Q: What is the target?

A: A metal-sensing transcriptional repressor from Meiothermus hypogaeus. The site is a largely helical surface that mixes arginines with nonpolar patches.

Q: The target sequence is: MEELQPQLLNRLDSVQGHLAGVRRMVTSGASPSELIQQVRALRGALYRVEELLVREGLRTCLQQAPQKPRQQTLESLMSLLHVKT

The starting binder, a two-helix miniprotein, is: SEEEKQREIEEYFARKEAEFDRIEREMDRLDEREDRAYDRYVKAIDAEGDEDDREEYKEANAEYQRVFNETSEEKRRLIKSQMRLLAILYKLEN

Predicted starting complex, target first:
């Protein structure tokens, strides 16, 4: 969890800078086609944030594998990603 | 013997943990490719708009799209492999 927070913040900082750039494109009159490409790239950048959270959850499940409560955590993560056992 | 069975189970767990960690390192390498392409792309959005800057934007955009599509597909496969490893380990506990 400690290593998770700096990585999350770094990726969120990048998204924030990206969004600020997109706002400048709007004020400069960028076409709808250009703006759609930027919005899709931002969605991809947020998907990378979600992916990091899933990976950290799987790491937690691994560290707790000898203990029974970890199965509930694994099932929750699998449901979020629509993965059947 | 019972002690031999326990040792074999522990070694199996250790091998699966090592495989999990190897997959993590591979995803870290894919992340590094994505980060470089993404940072280049975001910088290109902020650049002043002469002809060289517009060409850099087009190249950075194309490169990021290529890298993201390739790496995200591979990371999805790798994450599925980690989930299967965990499912196996949980069944061995039960």
């Amino acid at each position: 969890m400690e290593e998770l927070q700096p990585q999350l913040l770094n990726r969120l900082d990048s998204v924030q800078g990206h969004l600020a750039g997109v706002r400048r494109m709007v004020t400069s009159g960028a076409s709808p086609s250009e703006l759609i490409q930027q919005v899709r790239a931002l969605r991809g950048a947020l998907y990378r944030v979600e992916e990091l959270l899933v990976r950290e959850g799987l790491r937690t499940c691994l560290q707790q594998a000898p203990q029974k409560p970890r199965q509930q955590t694994l099932e929750s993560l699998m449901s979020l990603l629509h993965v059947k056992t | 013997s019972e002690e031999e069975k326990q040792r074999e189970i522990e070694e199996y767990f250790a091998r699966k943990e090592a495989e999990f960690d190897r997959i993590e390192r591979e995803m870290d390498r894919l992340d590094e490719r994505e980060d470089r392409a993404y940072d280049r792309y975001v910088k290109a959005i902020d650049a002043e708009g002469d002809e060289d800057d517009r060409e850099e934007y087009k190249e950075a955009n194309a490169e990021y799209q290529r890298v993201f599509n390739e790496t995200s597909e591979e990371k999805r496969r790798l994450i599925k492999s980690q989930m299967r490893l965990l499912a196996i380990l949980y069944k061995l506990e039960n």

What kind of evidence is there?

A: All structures and binding effects here are computed, not measured.

Q: Binder Met83 touches target Leu58, Met78, Leu81 and Val83; binder Leu86 touches target Leu58, Cys61, Leu62 and Leu74. Met83→Leu/Leu86→Trp would impair recognition. True?

A: True, predicted recognition suffers greatly. Trp86 keeps those neighbors and hydrogen-bonds to the Leu58 backbone, but Leu83 loses Leu81 and Val83. This greasy patch may need methionine's reach or have little room for tryptophan.

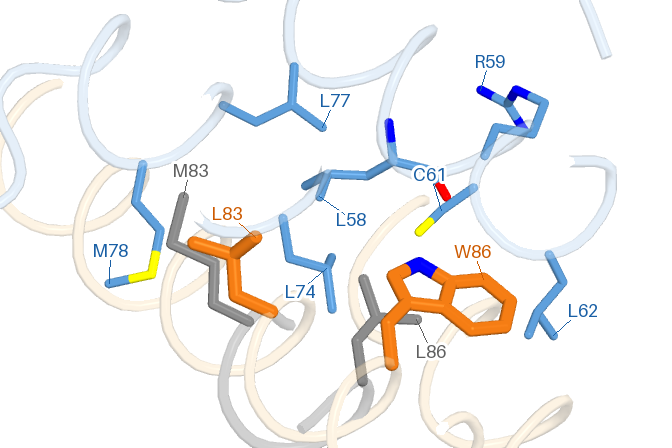
Met83→Leu/Leu86→Trp near target Leu58, Leu62 and Met78, with old side chains gray, new ones orange and target residues blue. Each close-up shows one of several predicted models, with close polar atoms joined by dashes; the description keeps to bonds found in a majority of the models.

Q: Binder Phe68 lies against target Gly44 and Arg48, while binder Gln82 grazes target Leu58. Does binding get worse or better with Phe68→Leu/Gln82→Val?

A: Worse, the prediction says. Val82 settles against Leu58, but Leu68 has no lasting contact here, and binder Asp21 loses its salt bridge to target Arg59. Lost packing may contribute, though neither replacement can be blamed alone.

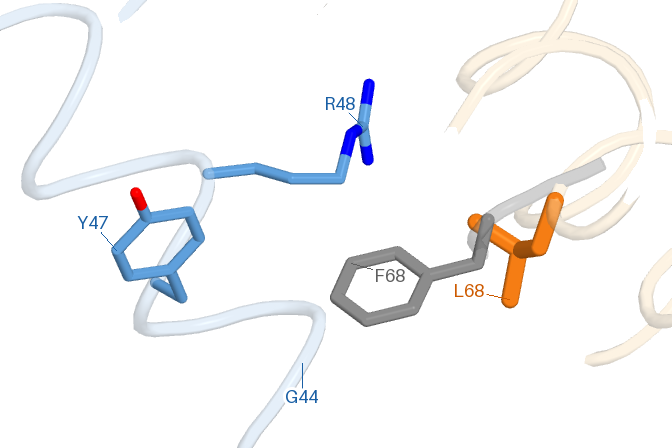
Phe68→Leu beside target Gly44, Tyr47 and Arg48.

Q: Binder Asp28 forms a salt bridge with target Arg55; binder Ser72 has no stable contact. Tighter or looser after Asp28→Gln/Ser72→Thr?

A: Neither, as modelled. Gln28 only brushes Arg55, and Thr72 meets target Tyr47. Other binder acids still pair with Arg55, perhaps making this bridge dispensable.

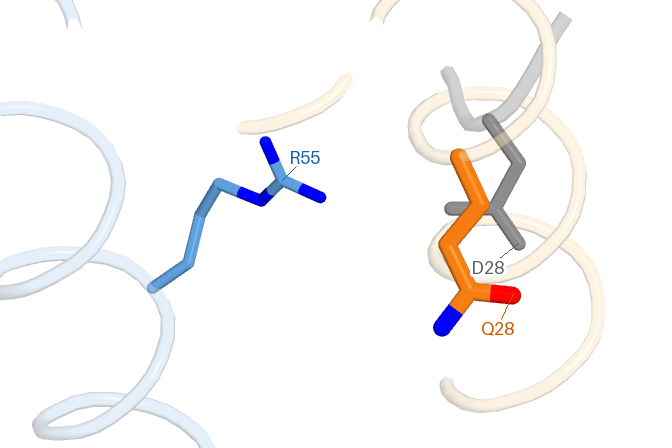
Asp28→Gln beside target Arg55.

Q: Binder Glu17 rests on target Leu62, and binder Asp21 pairs with target Arg59. Is Glu17→Thr/Asp21→Asn a gain or a loss?

A: A predicted wash. Thr17 keeps the Leu62 contact. Neutral Asn21 gives up the salt bridge, but binder Glu24 picks up Arg59, which may compensate.

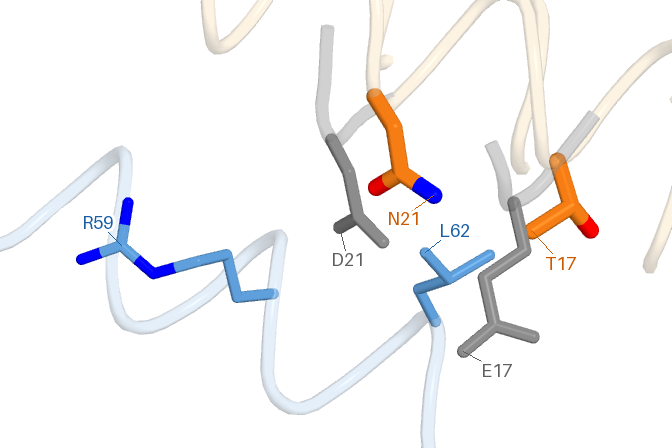
Glu17→Thr/Asp21→Asn near target Arg59 and Leu62.

Q: On the second helix, binder Tyr57 and Asn61 hydrogen-bond to target Gln38 and Gln37, respectively. Tyr57→Leu/Asn61→Leu: good idea or bad idea?

A: Good idea; predicted affinity rises, and this becomes the best design so far. Both bonds go: Leu57 has no regular contact, and Leu61 skims target Gln37, Gln38 and Ala41. Meanwhile, binder Tyr41 gains a hydrogen bond to target His18, and binder Arg54 pairs with target Glu34. Leucine favors helices and may help these neighbors settle, while exposed hydrogen bonds often add little because water competes for them.

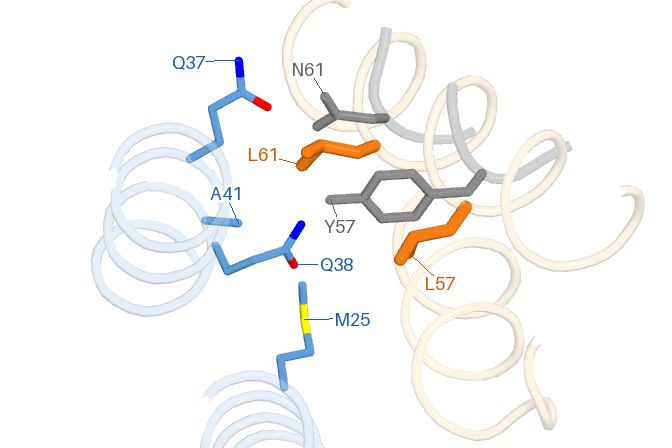
Tyr57→Leu/Asn61→Leu near target Met25, Gln37, Gln38 and Ala41.

Q: Binder Tyr41 now hydrogen-bonds to target His18 and Gln38 and touches Ala41; binder Ile45 sits on target His18 and Gly21. Does Tyr41→Leu/Ile45→Leu give a stronger partner than the best design so far?

A: Yes, a stronger one by prediction, so both replacements carry forward. Leu41 makes only glancing contact. Leu45 covers target His18, Gly21 and Met25, with a backbone hydrogen bond to Arg24. Binder Val42 and Tyr64 also come against target His18 and Ala41, respectively. Removing the bulky ring may let the helices seat better, though the credit belongs to the pair.

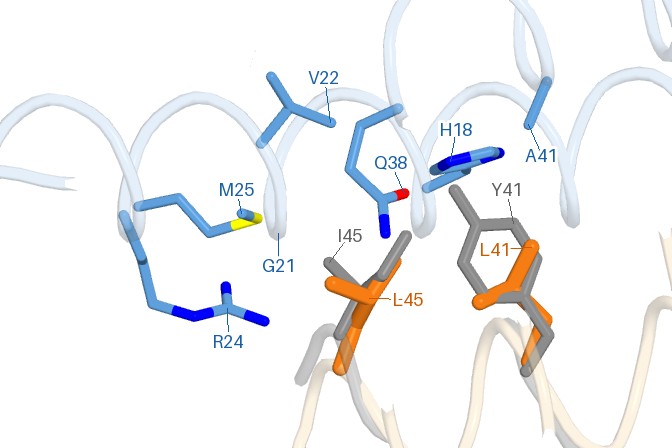
Tyr41→Leu/Ile45→Leu among target His18, Gly21, Arg24, Met25 and Gln38.

Q: Binder Tyr12 has no regular target contact, and binder Asp21 bridges to target Arg59. Tyr12→Phe/Asp21→Glu would impair recognition. True?

A: Not true; predicted recognition stays steady. Phe12 remains off the interface, and Glu21 keeps the bridge, presumably because either acid can reach a flexible arginine.

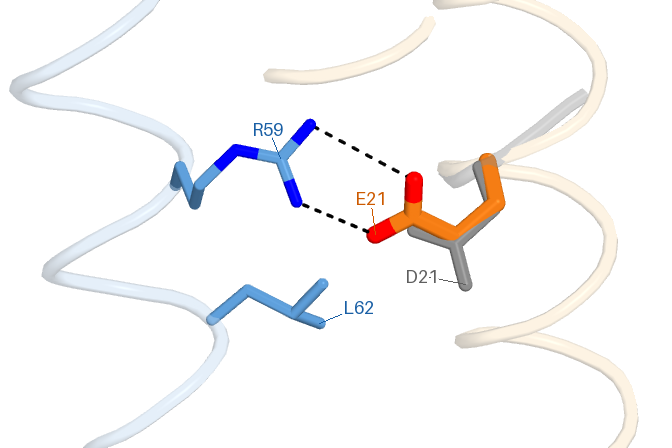
Asp21→Glu near target Arg59 and Leu62, with the old binder overlaid on the new pose.

Q: Binder Tyr38 lies against target Ser14, His18 and Ala45, hydrogen-bonding to His18. Binder Leu92 makes no lasting contact. Worse or better with Tyr38→Phe/Leu92→Gln?

A: Worse, most likely, going by the prediction. Phe38 stays on Ser14 and His18 but loses the hydrogen bond and Ala45, and binder Val42 slips off His18. The hydroxyl may position this stretch of helix. Gln92 remains clear of the target, although an indirect effect is possible.

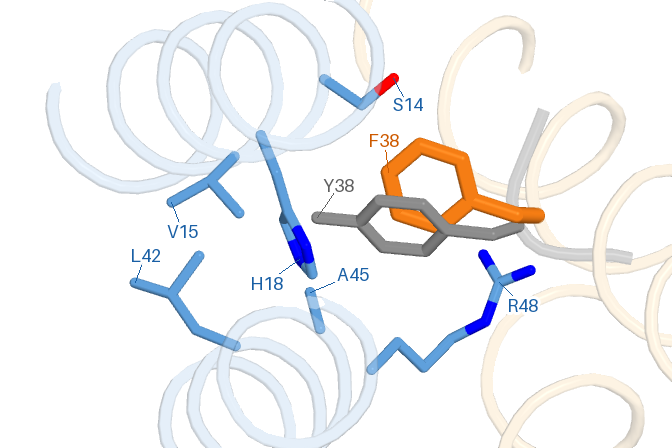
Tyr38→Phe near target Ser14, His18 and Ala45.

Q: Binder Asp21 pairs with target Arg59, and binder Glu93 touches Pro66 in a target loop. Tighter or looser after Asp21→Ser/Glu93→Asp?

A: Neither, in the model. Ser21 loses contact, and the shorter Asp93 just grazes target Ala65. Binder Glu24 again takes over Arg59, suggesting that neighboring acids can stand in for each other.

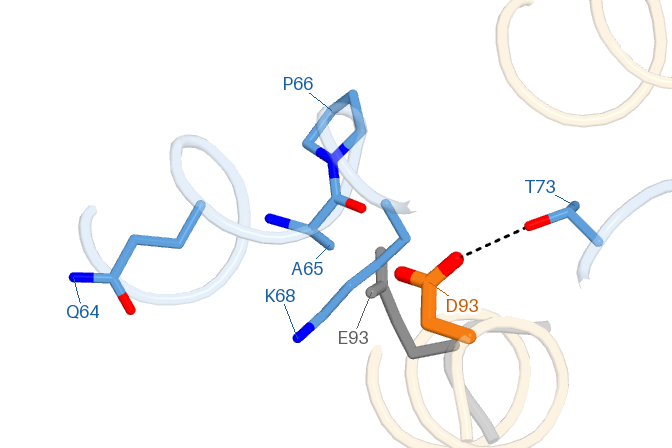
Glu93→Asp near target Ala65 and Pro66.

Q: Binder Met27 leans on target Arg55, and binder Val42 on target His18. Is Met27→Ile/Val42→Thr a gain or a loss?

A: Seemingly neither; the computed result is level. Ile27 still meets Arg55, while Thr42 lightly touches target Ser14 and His18. Threonine resembles valine in shape, which may limit the disturbance.

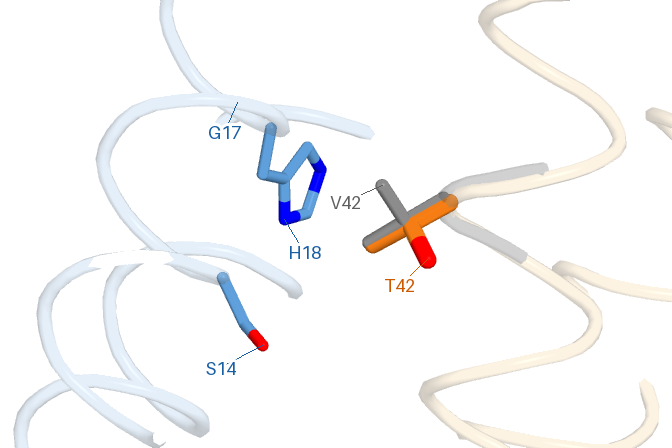
Val42→Thr near target Ser14, Gly17 and His18.

Q: Neither binder Lys5 nor Tyr12 holds on to the target. Lys5→Arg/Tyr12→Glu: good idea or bad idea?

A: Neither, really; predicted binding holds steady. Both new side chains stay off the target, which probably explains the tolerance.

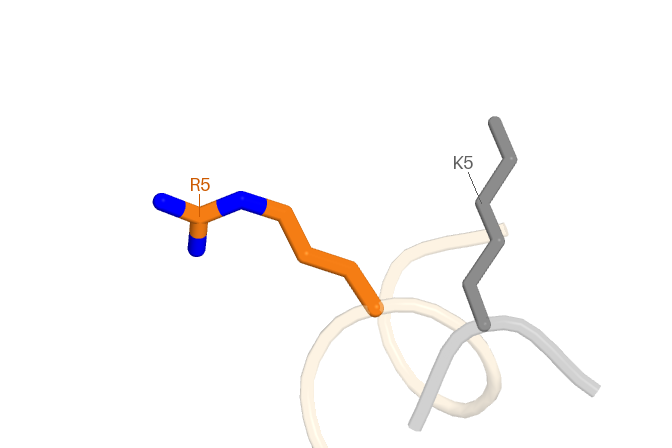
Lys5→Arg, with the old binder overlaid on the new pose and no target residue near enough to draw.

Q: Binder Asp31 bridges to target Arg11 and Arg55, close to the like-charged target Glu51. Binder Tyr64 rests on target Ala41. Does Asp31→Glu/Tyr64→Phe make a stronger partner?

A: No, an equivalent one is predicted. Glu31 keeps the bridges and the nearby like charge, and Phe64 keeps Ala41. Preserving the charge and the ring appears sufficient.

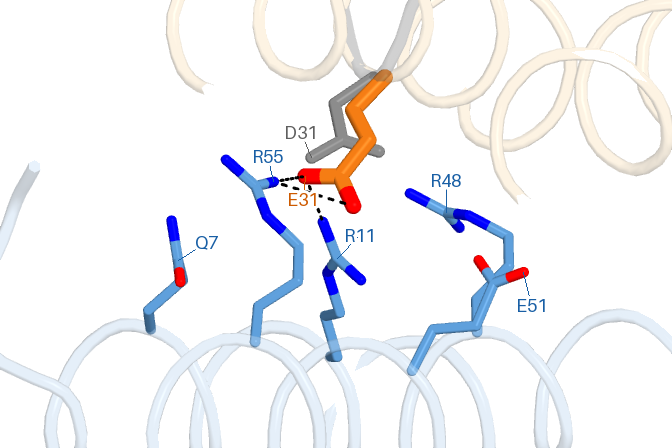
Asp31→Glu near target Arg11, Glu51 and Arg55.

Q: Binder Phe20 nestles against target Leu58, Arg59 and Leu62; binder Asp28 pairs with target Arg55. Phe20→Glu/Asp28→Leu would impair recognition. True?

A: Not true; modelled recognition is about the same. Glu20 merely brushes target Leu62 and Gln63, Leu28 loses contact, and binder Asp21 and Glu24 lose their salt bridges. Binder Lys16 reaches Leu62, but the contacts don't really explain why so much loss is tolerated.

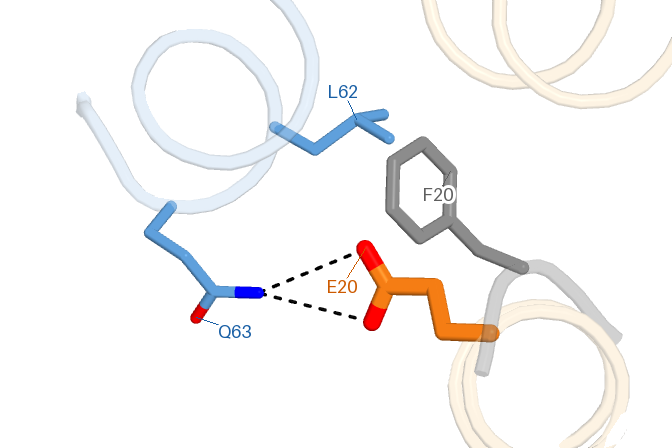
Phe20→Glu near target Leu62 and Gln63, with the old binder overlaid on the new pose.

Q: Binder Leu61 now touches target Gln37, and binder Phe68 covers target Gly44, Tyr47 and Arg48. Worse or better with Leu61→Tyr/Phe68→Leu?

A: Most likely neither, by the prediction. Tyr61 spans target Gln37 and Ala41, and this time Leu68 stays on Gly44 and Arg48. The ring at 68 therefore seems optional in this setting, and the earlier decline may reflect Val82 or the different surroundings.

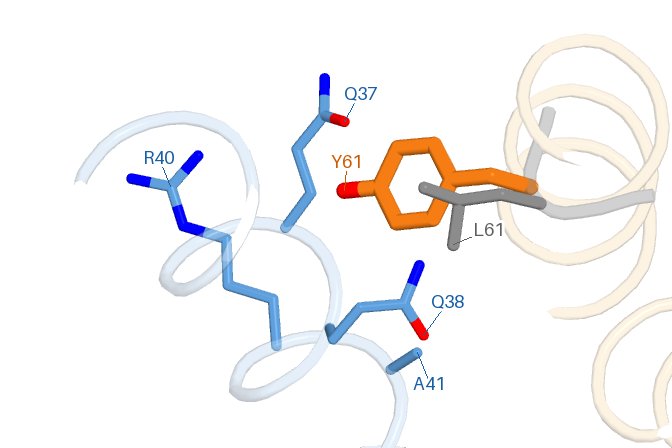
Leu61→Tyr near target Gln37, Gln38, Arg40 and Ala41.

Q: Binder Leu45 contacts target His18, Gly21, Met25 and, through a backbone hydrogen bond, Arg24. Binder Leu92 is off the interface. Tighter or looser after Leu45→Val/Leu92→Ile?

A: Neither is expected. The smaller Val45 retains only Gly21, and Ile92 stays away. Leucine's extra reach thus seems inessential, hinting that position 41 mattered to the earlier gain.

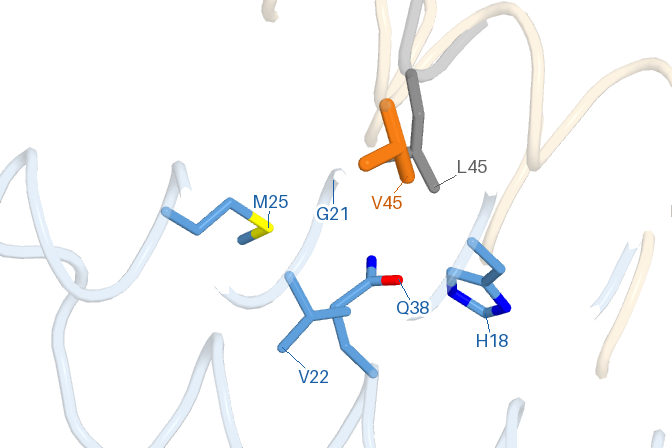
Leu45→Val near target His18, Gly21 and Met25.

Q: Binder Phe13 skims target Ala65 and Pro66, while binder Asp35 bridges to target Arg48. Is Phe13→Tyr/Asp35→Glu a gain or a loss?

A: A wash, as computed. Tyr13 loses contact, and Glu35 gives up the bridge, just brushing target Arg11. Binder Thr71 and Phe68 gain hydrogen bonds to Arg48, the latter through backbone atoms, possibly offsetting the loss.

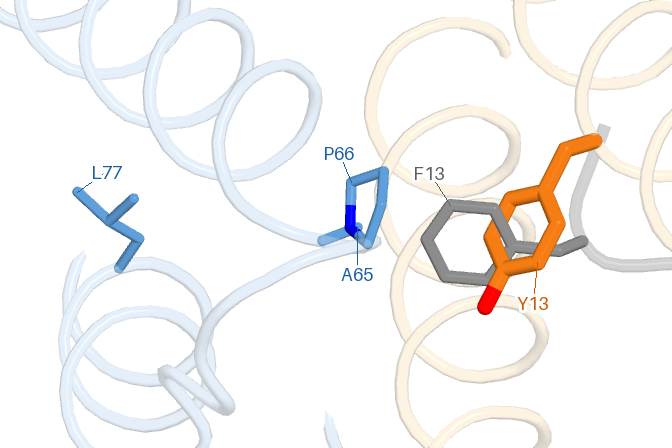
Phe13→Tyr near target Ala65, Pro66 and Leu77.

Q: Which design is best overall?

A: The one carrying Tyr41→Leu/Ile45→Leu/Tyr57→Leu/Asn61→Leu. It is predicted to bind far better than the start, with a confidently modelled interface.

Its sequence is: SEEEKQREIEEYFARKEAEFDRIEREMDRLDEREDRAYDRLVKALDAEGDEDDREELKEALAEYQRVFNETSEEKRRLIKSQMRLLAILYKLEN

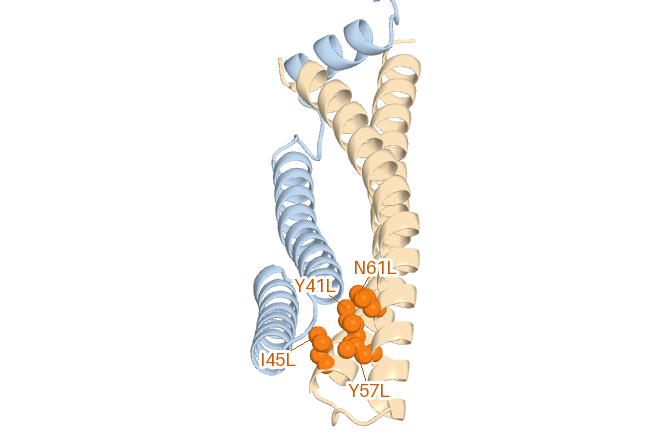
The final complex, with the target pale blue, the binder pale orange and the changed side chains as orange spheres.

Q: What does this target want from a binder?

A: The predictions favor nonpolar side chains facing the target's His18, Gly21, Met25, Gln37 and Ala41. Leucines at binder positions 41, 45, 57 and 61 serve well together, although 45 tolerates valine and 61 tyrosine. They also favor Tyr38, whose hydroxyl reaches target His18, a hydrophobic residue at 68 over target Gly44 and Arg48, and Met83 with Leu86 against the patch around target Leu58.

Acids along the first helix complement target Arg11, Arg48, Arg55 and Arg59, but the bridges from binder positions 21, 28 and 35 each appear expendable. The combinations to avoid are Met83→Leu/Leu86→Trp above all, then Tyr38→Phe/Leu92→Gln and Phe68→Leu/Gln82→Val. Because every variant changes a pair of residues, each single-position preference remains an inference.